# Mutational analysis of a minibinder against a polymer-forming cytoskeletal protein

The starting design was an 82-residue minibinder that lay along an exposed strand of a polymer-forming cytoskeletal protein from Alphaproteobacteria.

Target sequence, possibly a single domain: MLAFTNAKEKQSPTIIGAGCKLTGDIKTDHVVQIHGHVVGNVTAGTVVIGRGGRVVGRVVAETLFLHGTLDGPATVDTANMFSAAQMTGVLSYRTLNITGNTGLECKLAKRKDKEK

Starting binder: NFHMTDENMSFLNRFMQAARKGKKAAKRMAKKAKSPEMRKILLAAVEEAEEEEGGEEYSVNTKKLNNPSKLKKFATFLIKNA

Backbone model:
């Protein structure tokens, strides 16, 4: 179902495609989808690391969707870990969801809730 | 002979969601596990979590959760920090 709101449809994602290798930092207020290989820090509203994607470096986001590999720390509000996801490092989170079998070998650190 | 299947991981996620509502909700969800071993492990984790406040950090290897003791410790952490 394609339900358009002006905000969502005007927020084109940044996409690092399969086969792409980027060394450097990505910073945006919007969505980053990583299907290739990034070495560096990624800061976004939403970070999606696709099944073939890999990040080596720090992720800071409101929401992380991890299907691929993250080697490095993540500081997020919501972490969604999907089947076959791989992570090492420290995951600092407010909400953690794990769907299916993952390969998390990391430290989990629950962040304090902002509201209340 | 316990195995951490995709179904058991999905149920663990539902258990984590229930734990955010409180330890009673987590206990009720744990009782709904279809696997007798999963049910036993999660109920033990709820009992252990009732005795302590939440921790600071927890090192996990989710590929090792076939071990019931490790799954219980992970679930205990999740309840304490829900």
């Amino acid at each position: 179902m394609l339900a358009f709101t002006n905000a969502k449809e005007k927020q084109s994602p940044t996409i690092i495609g399969a086969g792409c290798k980027l060394t450097g930092d990505i910073k945006t207020d919007h969505v980053v989808q990583i299907h290739g290989h990034v070495v560096g820090n990624v800061t976004a509203g939403t970070v999606v690391i696709g099944r073939g994607g890999r990040v080596v470096g720090r992720v800071v986001a409101e929401t992380l969707f991890l299907h691929g590999t993250l080697d490095g720390p993540a500081t997020v509000d919501t972490a969604n870990m999907f089947s076959a996801a791989q992570m090492t490092g420290v995951l600092s989170y407010r909400t953690l969801n794990i769907t299916g079998n993952t390969g998390l070998e990391c430290k989990l650190a629950k962040r304090k809730d902002k509201e209340k | 002979n316990f195995h951490m299947t995709d179904e058991n991981m999905s149920f663990l996620n539902r258990f984590m969601q229930a734990a955010r509502k409180g330890k009673k909700a987590a206990k009720r969800m744990a009782k709904k596990a279809k696997s007798p071993e999963m049910r036993k492990i999660l109920l033990a984790a709820v009992e252990e979590a009732e005795e302590e406040e939440g921790g600071e950090e927890y090192s996990v290897n989710t590929k090792k959760l076939n071990n019931p003791s490790k799954l219980k410790k992970f679930a205990t952490f999740l309840i304490k920090n829900a």

Binder residues Tyr58, Val60 and Thr62 paired backbone to backbone with target Leu108, Cys106 and Leu104. The binder's first helix lay against target Leu96 to Asn101, while its fourth helix covered target Ile98, Leu108 and Lys110. The structures and binding effects described here, however plausible, were computed and not measured. Each design was made from, and compared with, the best binder so far, termed the reference.

## 1. Aspartate 6 to leucine

Asp6, in the binder's first helix, hydrogen-bonded to target Asn101. With leucine in its place, recognition of the target was predicted to deteriorate. Leu6 only grazed Asn101, and the loss probably reflected a side chain unable to form hydrogen bonds.

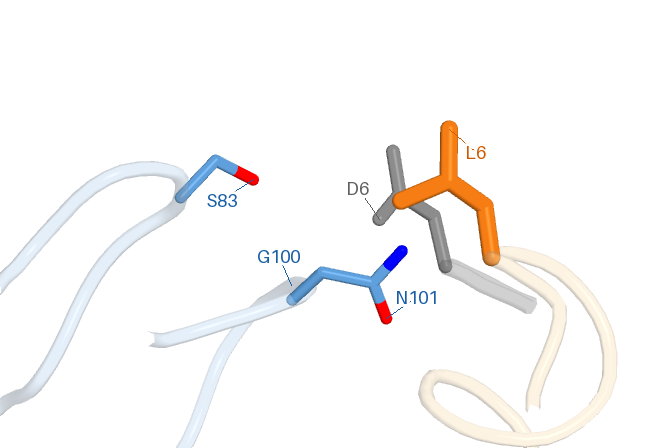
Aspartate 6 (gray) to leucine (orange), with target Ser83, Gly100 and Asn101 in blue. In every panel, a dashed line is a polar contact in that particular model; the description keeps to bonds found in a majority of the models.

## 2. Asparagine 81 to leucine

Asn81, at the end of the binder's fourth helix, rested against target Lys110. According to the prediction, leucine made the binder far worse at holding the target. No reliable pose was obtained, although a polar amide may suit the surroundings of a lysine better than a hydrocarbon does.

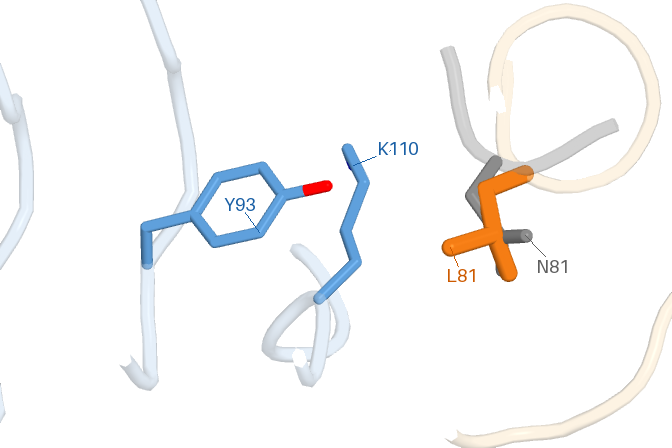
Asparagine 81 to leucine, with target Tyr93 and Lys110.

## 3. Serine 59 to aspartate

Ser59, on the binder's strand, made only marginal contact with target Cys106 and Lys107. The aspartate variant outperformed the reference in predicted binding. Asp59 formed a salt bridge with Lys107, which likely reinforced the strand pairing, and the mutation was carried forward.

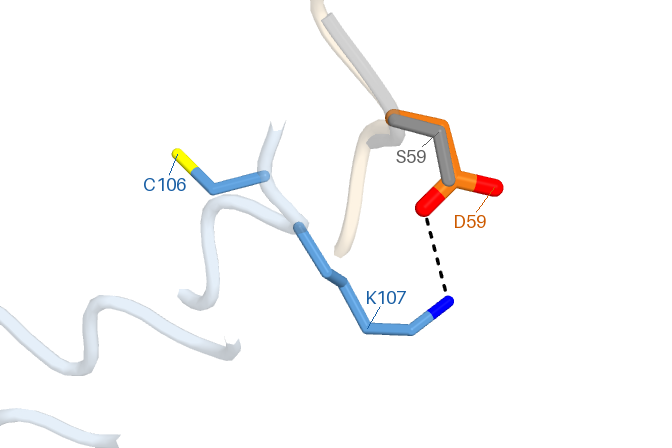
Serine 59 to aspartate, with target Cys106 and Lys107.

## 4. Phenylalanine 77 to tryptophan

Phe77, in the binder's fourth helix, lay against target Leu108. On mutation to tryptophan, recognition was expected to weaken. Trp77 kept that contact and reached target Tyr93 and Lys110, but binder Glu56 lost its backbone pairing with Lys110 and binder Glu57 left target Ala109. The larger ring may have pried apart that end of the paired strands.

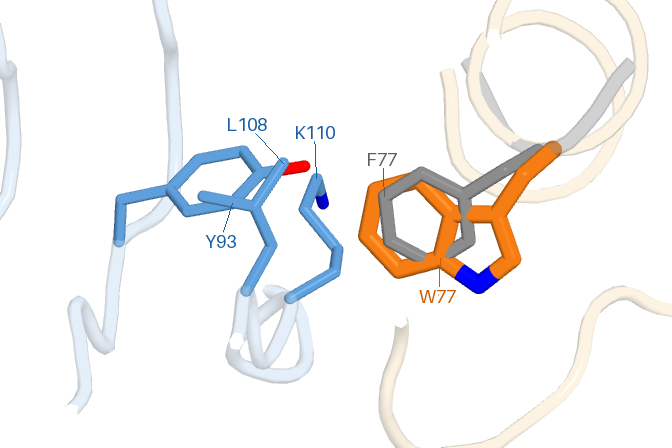
Phenylalanine 77 to tryptophan, with target Tyr93, Leu108 and Lys110.

## 5. Glutamate 37 to valine and glutamate 50 to aspartate

Both glutamates lay in the binder's third helix, without consistent target contact. As modelled, the two mutations made the binder better at holding the target, and both were retained. Neither new residue engaged the target, so the contacts did not explain the gain, and it could not be assigned to either mutation.

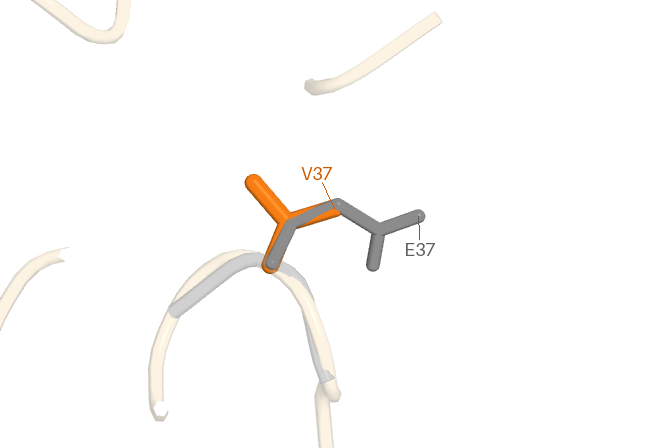
Glutamate 37 to valine, with no target residue near enough to draw.

## 6. Asparagine 67 to serine

Asn67 occupied a binder loop and had no lasting contact with the target. The serine variant fell short of the reference in computed binding. Ser67 was equally uninvolved, and the interface offered no explanation.

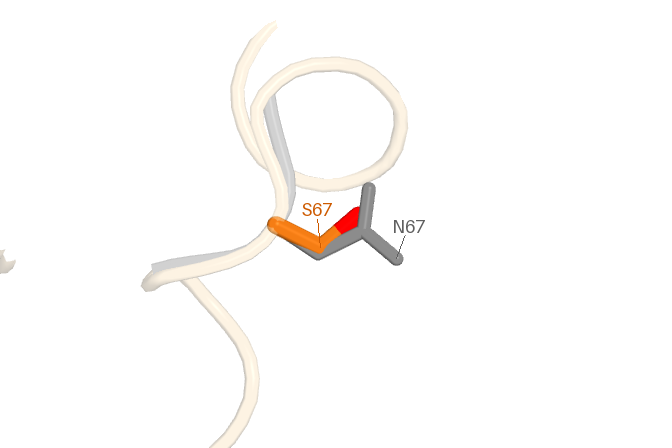
Asparagine 67 to serine, with no target residue in range.

## 7. Valine 60 to phenylalanine and phenylalanine 74 to alanine

Binder Val60 paired with the backbone of target Cys106 and touched both Cys106 and Leu108, while binder Phe74 covered target Ile98 and Leu108. With both mutated, recognition was predicted to deteriorate sharply. The binder could not be placed with confidence. Moving bulk from helix to strand may have spoiled the hydrophobic fit, but neither mutation was tested alone.

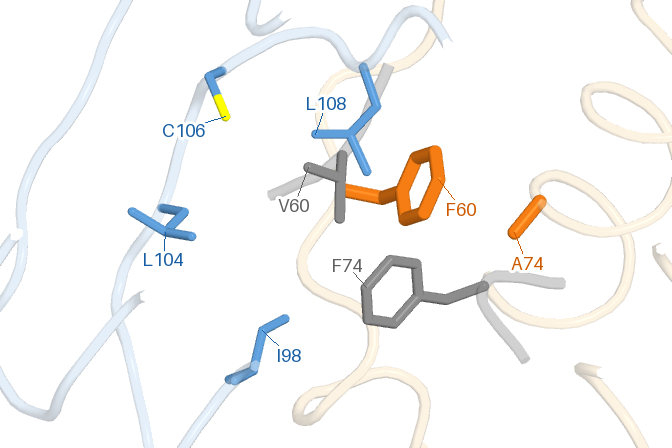
Valine 60 to phenylalanine and phenylalanine 74 to alanine, with target Ile98, Leu104, Cys106 and Leu108.

## 8. Threonine 5 to tryptophan

Thr5, just before the binder's first helix, brushed target Asn101. By the prediction, tryptophan left the binder much less able to hold the target. Trp5 itself gained nothing, and hydrogen bonds were lost from binder Met4 and Asp6 to target Asn101, and from binder Thr62 to target Thr102. The bulky ring probably disturbed the fit around this target loop, outweighing new contacts made by binder Met9, Val60 and Asn81.

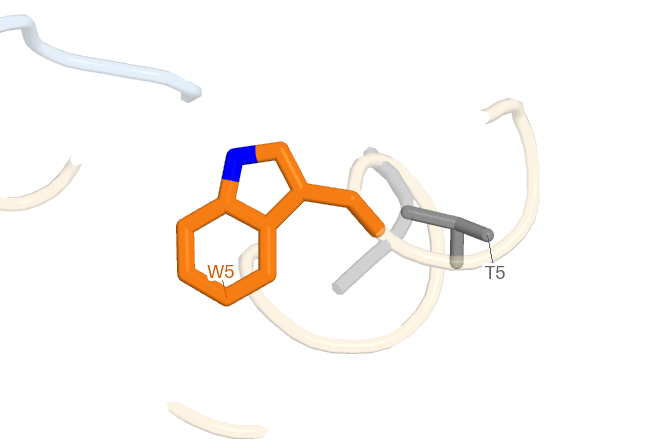
Threonine 5 to tryptophan, with the old binder laid onto the new pose and no target residue close enough to draw.

## 9. Aspartate 6 to glutamine

In the reference, binder Asp6 hydrogen-bonded to the backbone of target Asn101. The glutamine variant underperformed the reference in predicted binding. Gln6 instead bonded to target Ser83 and touched Gly100, while binder Met4 lost its bond to Asn101 and binder Lys63 left target Gly103. Together with the leucine result, this suggested that the target loop preferred a short, acidic partner.

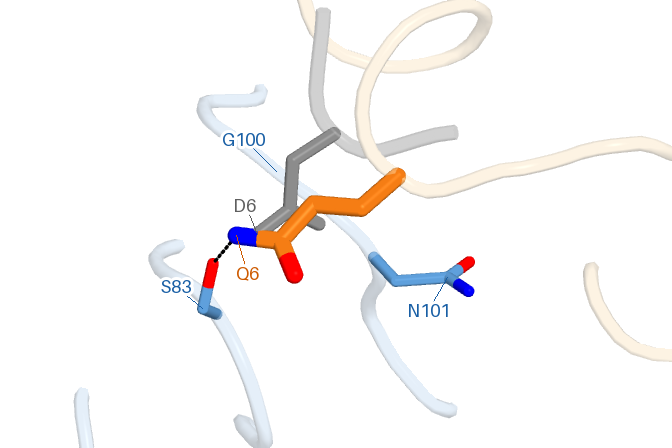
Aspartate 6 to glutamine, with target Ser83, Gly100 and Asn101.

## 10. Threonine 62 to phenylalanine

Thr62, just past the binder's strand, hydrogen-bonded to target Thr102 and Leu104 and nestled against the latter. With phenylalanine there, recognition was expected to decline. Phe62 touched target Ile98 and Leu104 and kept the backbone pairing, but its other hydrogen bonds disappeared, as did the contact of binder Lys63 with target Gly103. Added hydrophobic contact apparently could not replace the hydroxyl group.

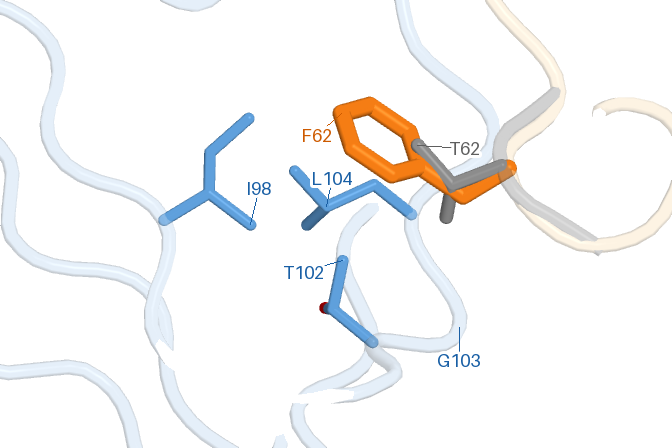
Threonine 62 to phenylalanine, with target Ile98, Thr102, Gly103 and Leu104.

## 11. Asparagine 13 to glutamate and phenylalanine 77 to alanine

Binder Asn13 touched target Asn97 and Ile98 and bonded to the Ile98 backbone, while binder Phe77 covered target Leu108. According to the prediction, the pair of mutations made the binder far worse at holding the target. No dependable pose emerged. A charge beside the target backbone, a cavity over Leu108, or both could have been responsible.

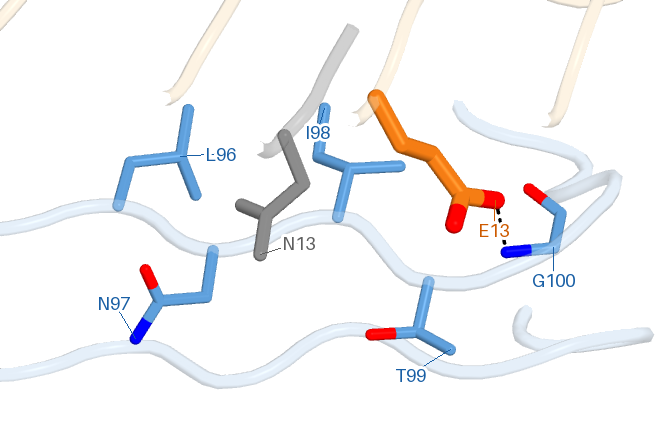
Asparagine 13 to glutamate, with target Leu96 through Gly100.

## 12. Phenylalanine 77 to isoleucine

Binder Phe77, lying on target Leu108, was exchanged for a smaller, branched hydrophobic residue. This design fell far below the reference in computed binding. Ile77 scarcely reached Leu108, binder Glu56 lost its pairing with target Lys110, and binder Glu57 lost its salt bridge to target Lys107 and its contact with Ala109. Since tryptophan had loosened the same region, the site seemed to need phenylalanine's size and shape.

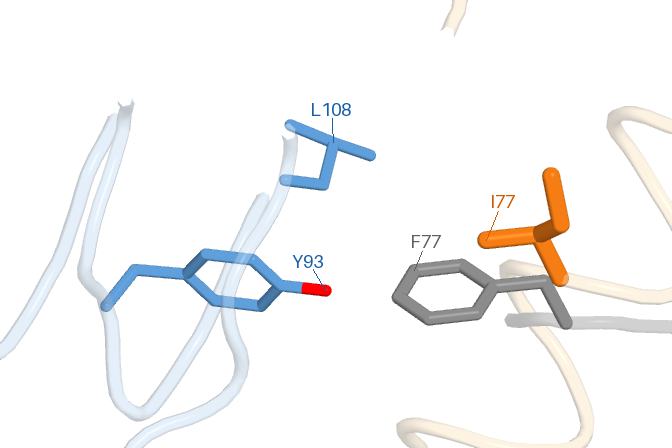
Phenylalanine 77 to isoleucine, with target Tyr93 and Leu108.

## 13. Methionine 9 to aspartate

Met9, in the binder's first helix, lay across target Ile98 and Gly100. With aspartate substituted, recognition was predicted to suffer severely. The complex had no well-defined arrangement, plausibly because a short, charged side chain could not cover this nonpolar surface and would be costly to bury.

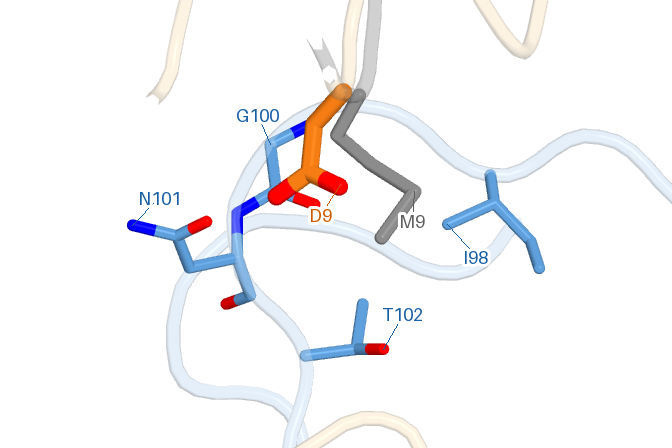
Methionine 9 to aspartate, with target Ile98, Gly100, Asn101 and Thr102.

## 14. Asparagine 13 to tryptophan and glutamate 56 to phenylalanine

Binder Asn13 bonded to the backbone of target Ile98, while binder Glu56 paired with target Lys110 and formed a salt bridge with Lys112. As modelled, the mutations made the binder worse at holding the target. Trp13 bonded to the backbone of target Gly100 instead, and Phe56 kept the pairing but lost the salt bridge. Despite some new packing elsewhere, binder Met4 and Asp6 released target Asn101, and binder Met9 left Ile98. Either mutation may have caused the decline.

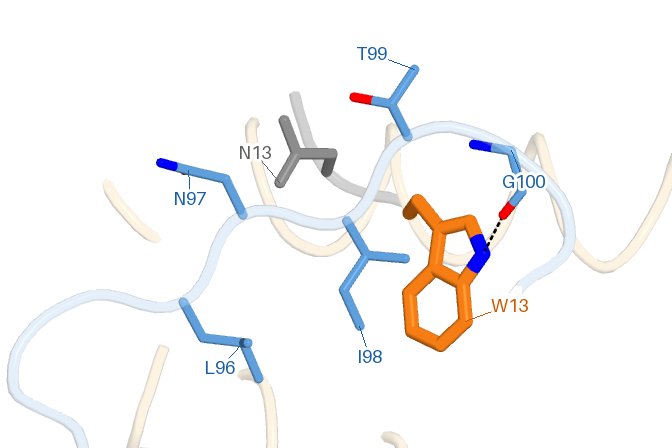
Asparagine 13 to tryptophan, with target Leu96 through Gly100.

## 15. Methionine 16 to leucine and arginine 20 to lysine

In the binder's first helix, Met16 touched target Leu96, and Arg20 hydrogen-bonded to target Asn97 and the Leu96 backbone. The double variant trailed the reference in predicted binding. Leu16 only skimmed Leu96, and Lys20 hardly reached target Thr95 and Asn97, although binder Gln17 gained a bond to Asn97. Shorter reach at either position may have been the cause.

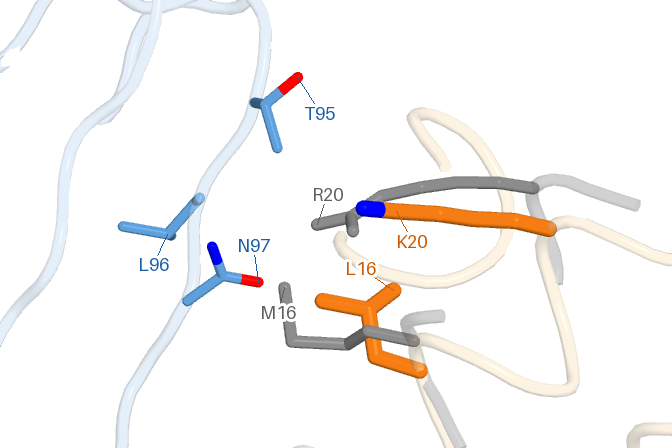
Methionine 16 to leucine and arginine 20 to lysine, with target Thr95, Leu96 and Asn97.

## 16. Phenylalanine 15 to valine

Phe15, in the binder's first helix, made no persistent target contact. With valine there, recognition was predicted to improve, and this design became the reference. Val15 also stayed clear of the target. Binder Asn81 gained a backbone hydrogen bond to target Lys110, while binder Met16, Lys63 and Phe74 lost contact with target Leu96, Gly103 and Ile98, respectively. The helices may have resettled, but the contacts did not clearly account for the gain.

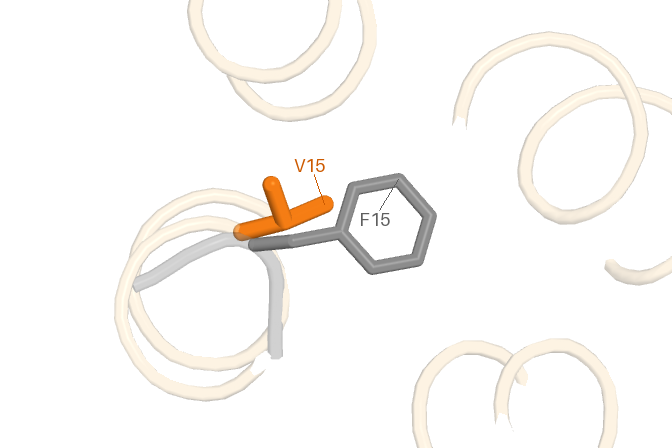
Phenylalanine 15 to valine, with no target residue near enough to show.

## 17. Lysine 24 to serine

Lys24, in the binder's second helix, had no regular partner on the target. According to the prediction, serine made the binder about as good at holding the target as before, and the mutation was not retained. Ser24 likewise lay outside the interface, although binder Lys63 regained contact with target Gly103.

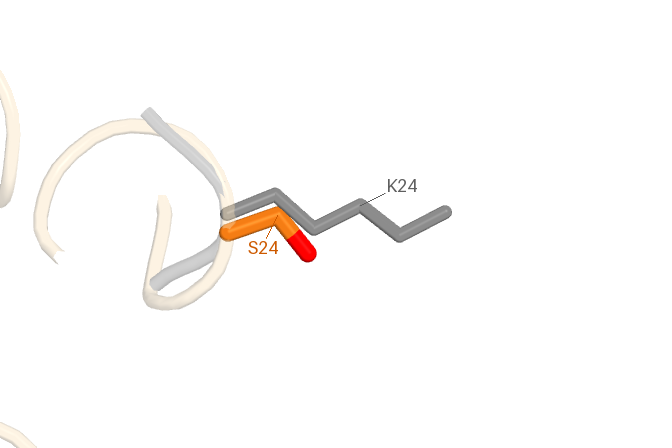
Lysine 24 to serine, with no target residue in range.

## Final design and the target's preferences

The best design was design 16, which combined serine 59 to aspartate, glutamate 37 to valine, glutamate 50 to aspartate and phenylalanine 15 to valine. Its predicted binding was far better than that of the starting design, and its interface was modelled with confidence.

Final binder: NFHMTDENMSFLNRVMQAARKGKKAAKRMAKKAKSPVMRKILLAAVEEADEEEGGEEYDVNTKKLNNPSKLKKFATFLIKNA

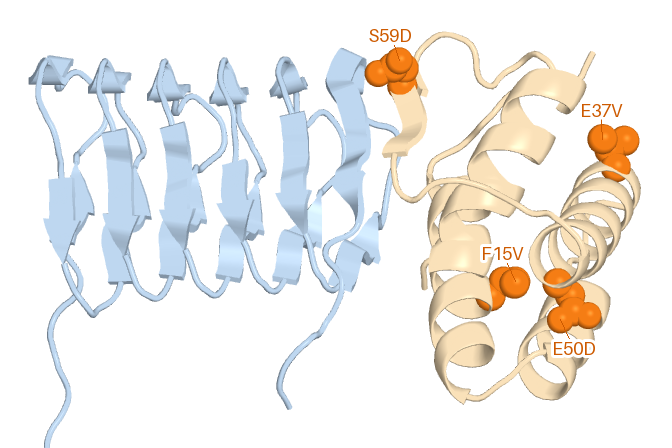
The final complex, with the target in pale blue, the binder in pale orange and the side chains that differ from the start as orange spheres.

The predictions favored a binder whose residues 56 to 62 paired with the backbone of target Leu104 to Lys110, with acidic side chains at binder positions 57 and 59 to meet target Lys107. They favored covering target Leu108 with binder Val60 and Phe77, and target Ile98 with binder Met9. Around this hydrophobic center, the preferred binder residues were polar: Asp6 and Thr62 at the target loop containing Asn101 and Thr102, and Asn81 beside target Lys110. Binder Asn13 and Arg20 bonded to the target backbone and appeared worth keeping, although each was changed only alongside another residue.

The predictions disfavored trading hydrogen-bonding side chains for hydrophobic ones, placing tryptophan at binder position 5 or aspartate at position 9, and using a larger or smaller side chain at position 77. Additional contacts were no guarantee of improvement. Of the retained mutations, only Asp59 steadily touched the target, so positions outside the interface also merited testing.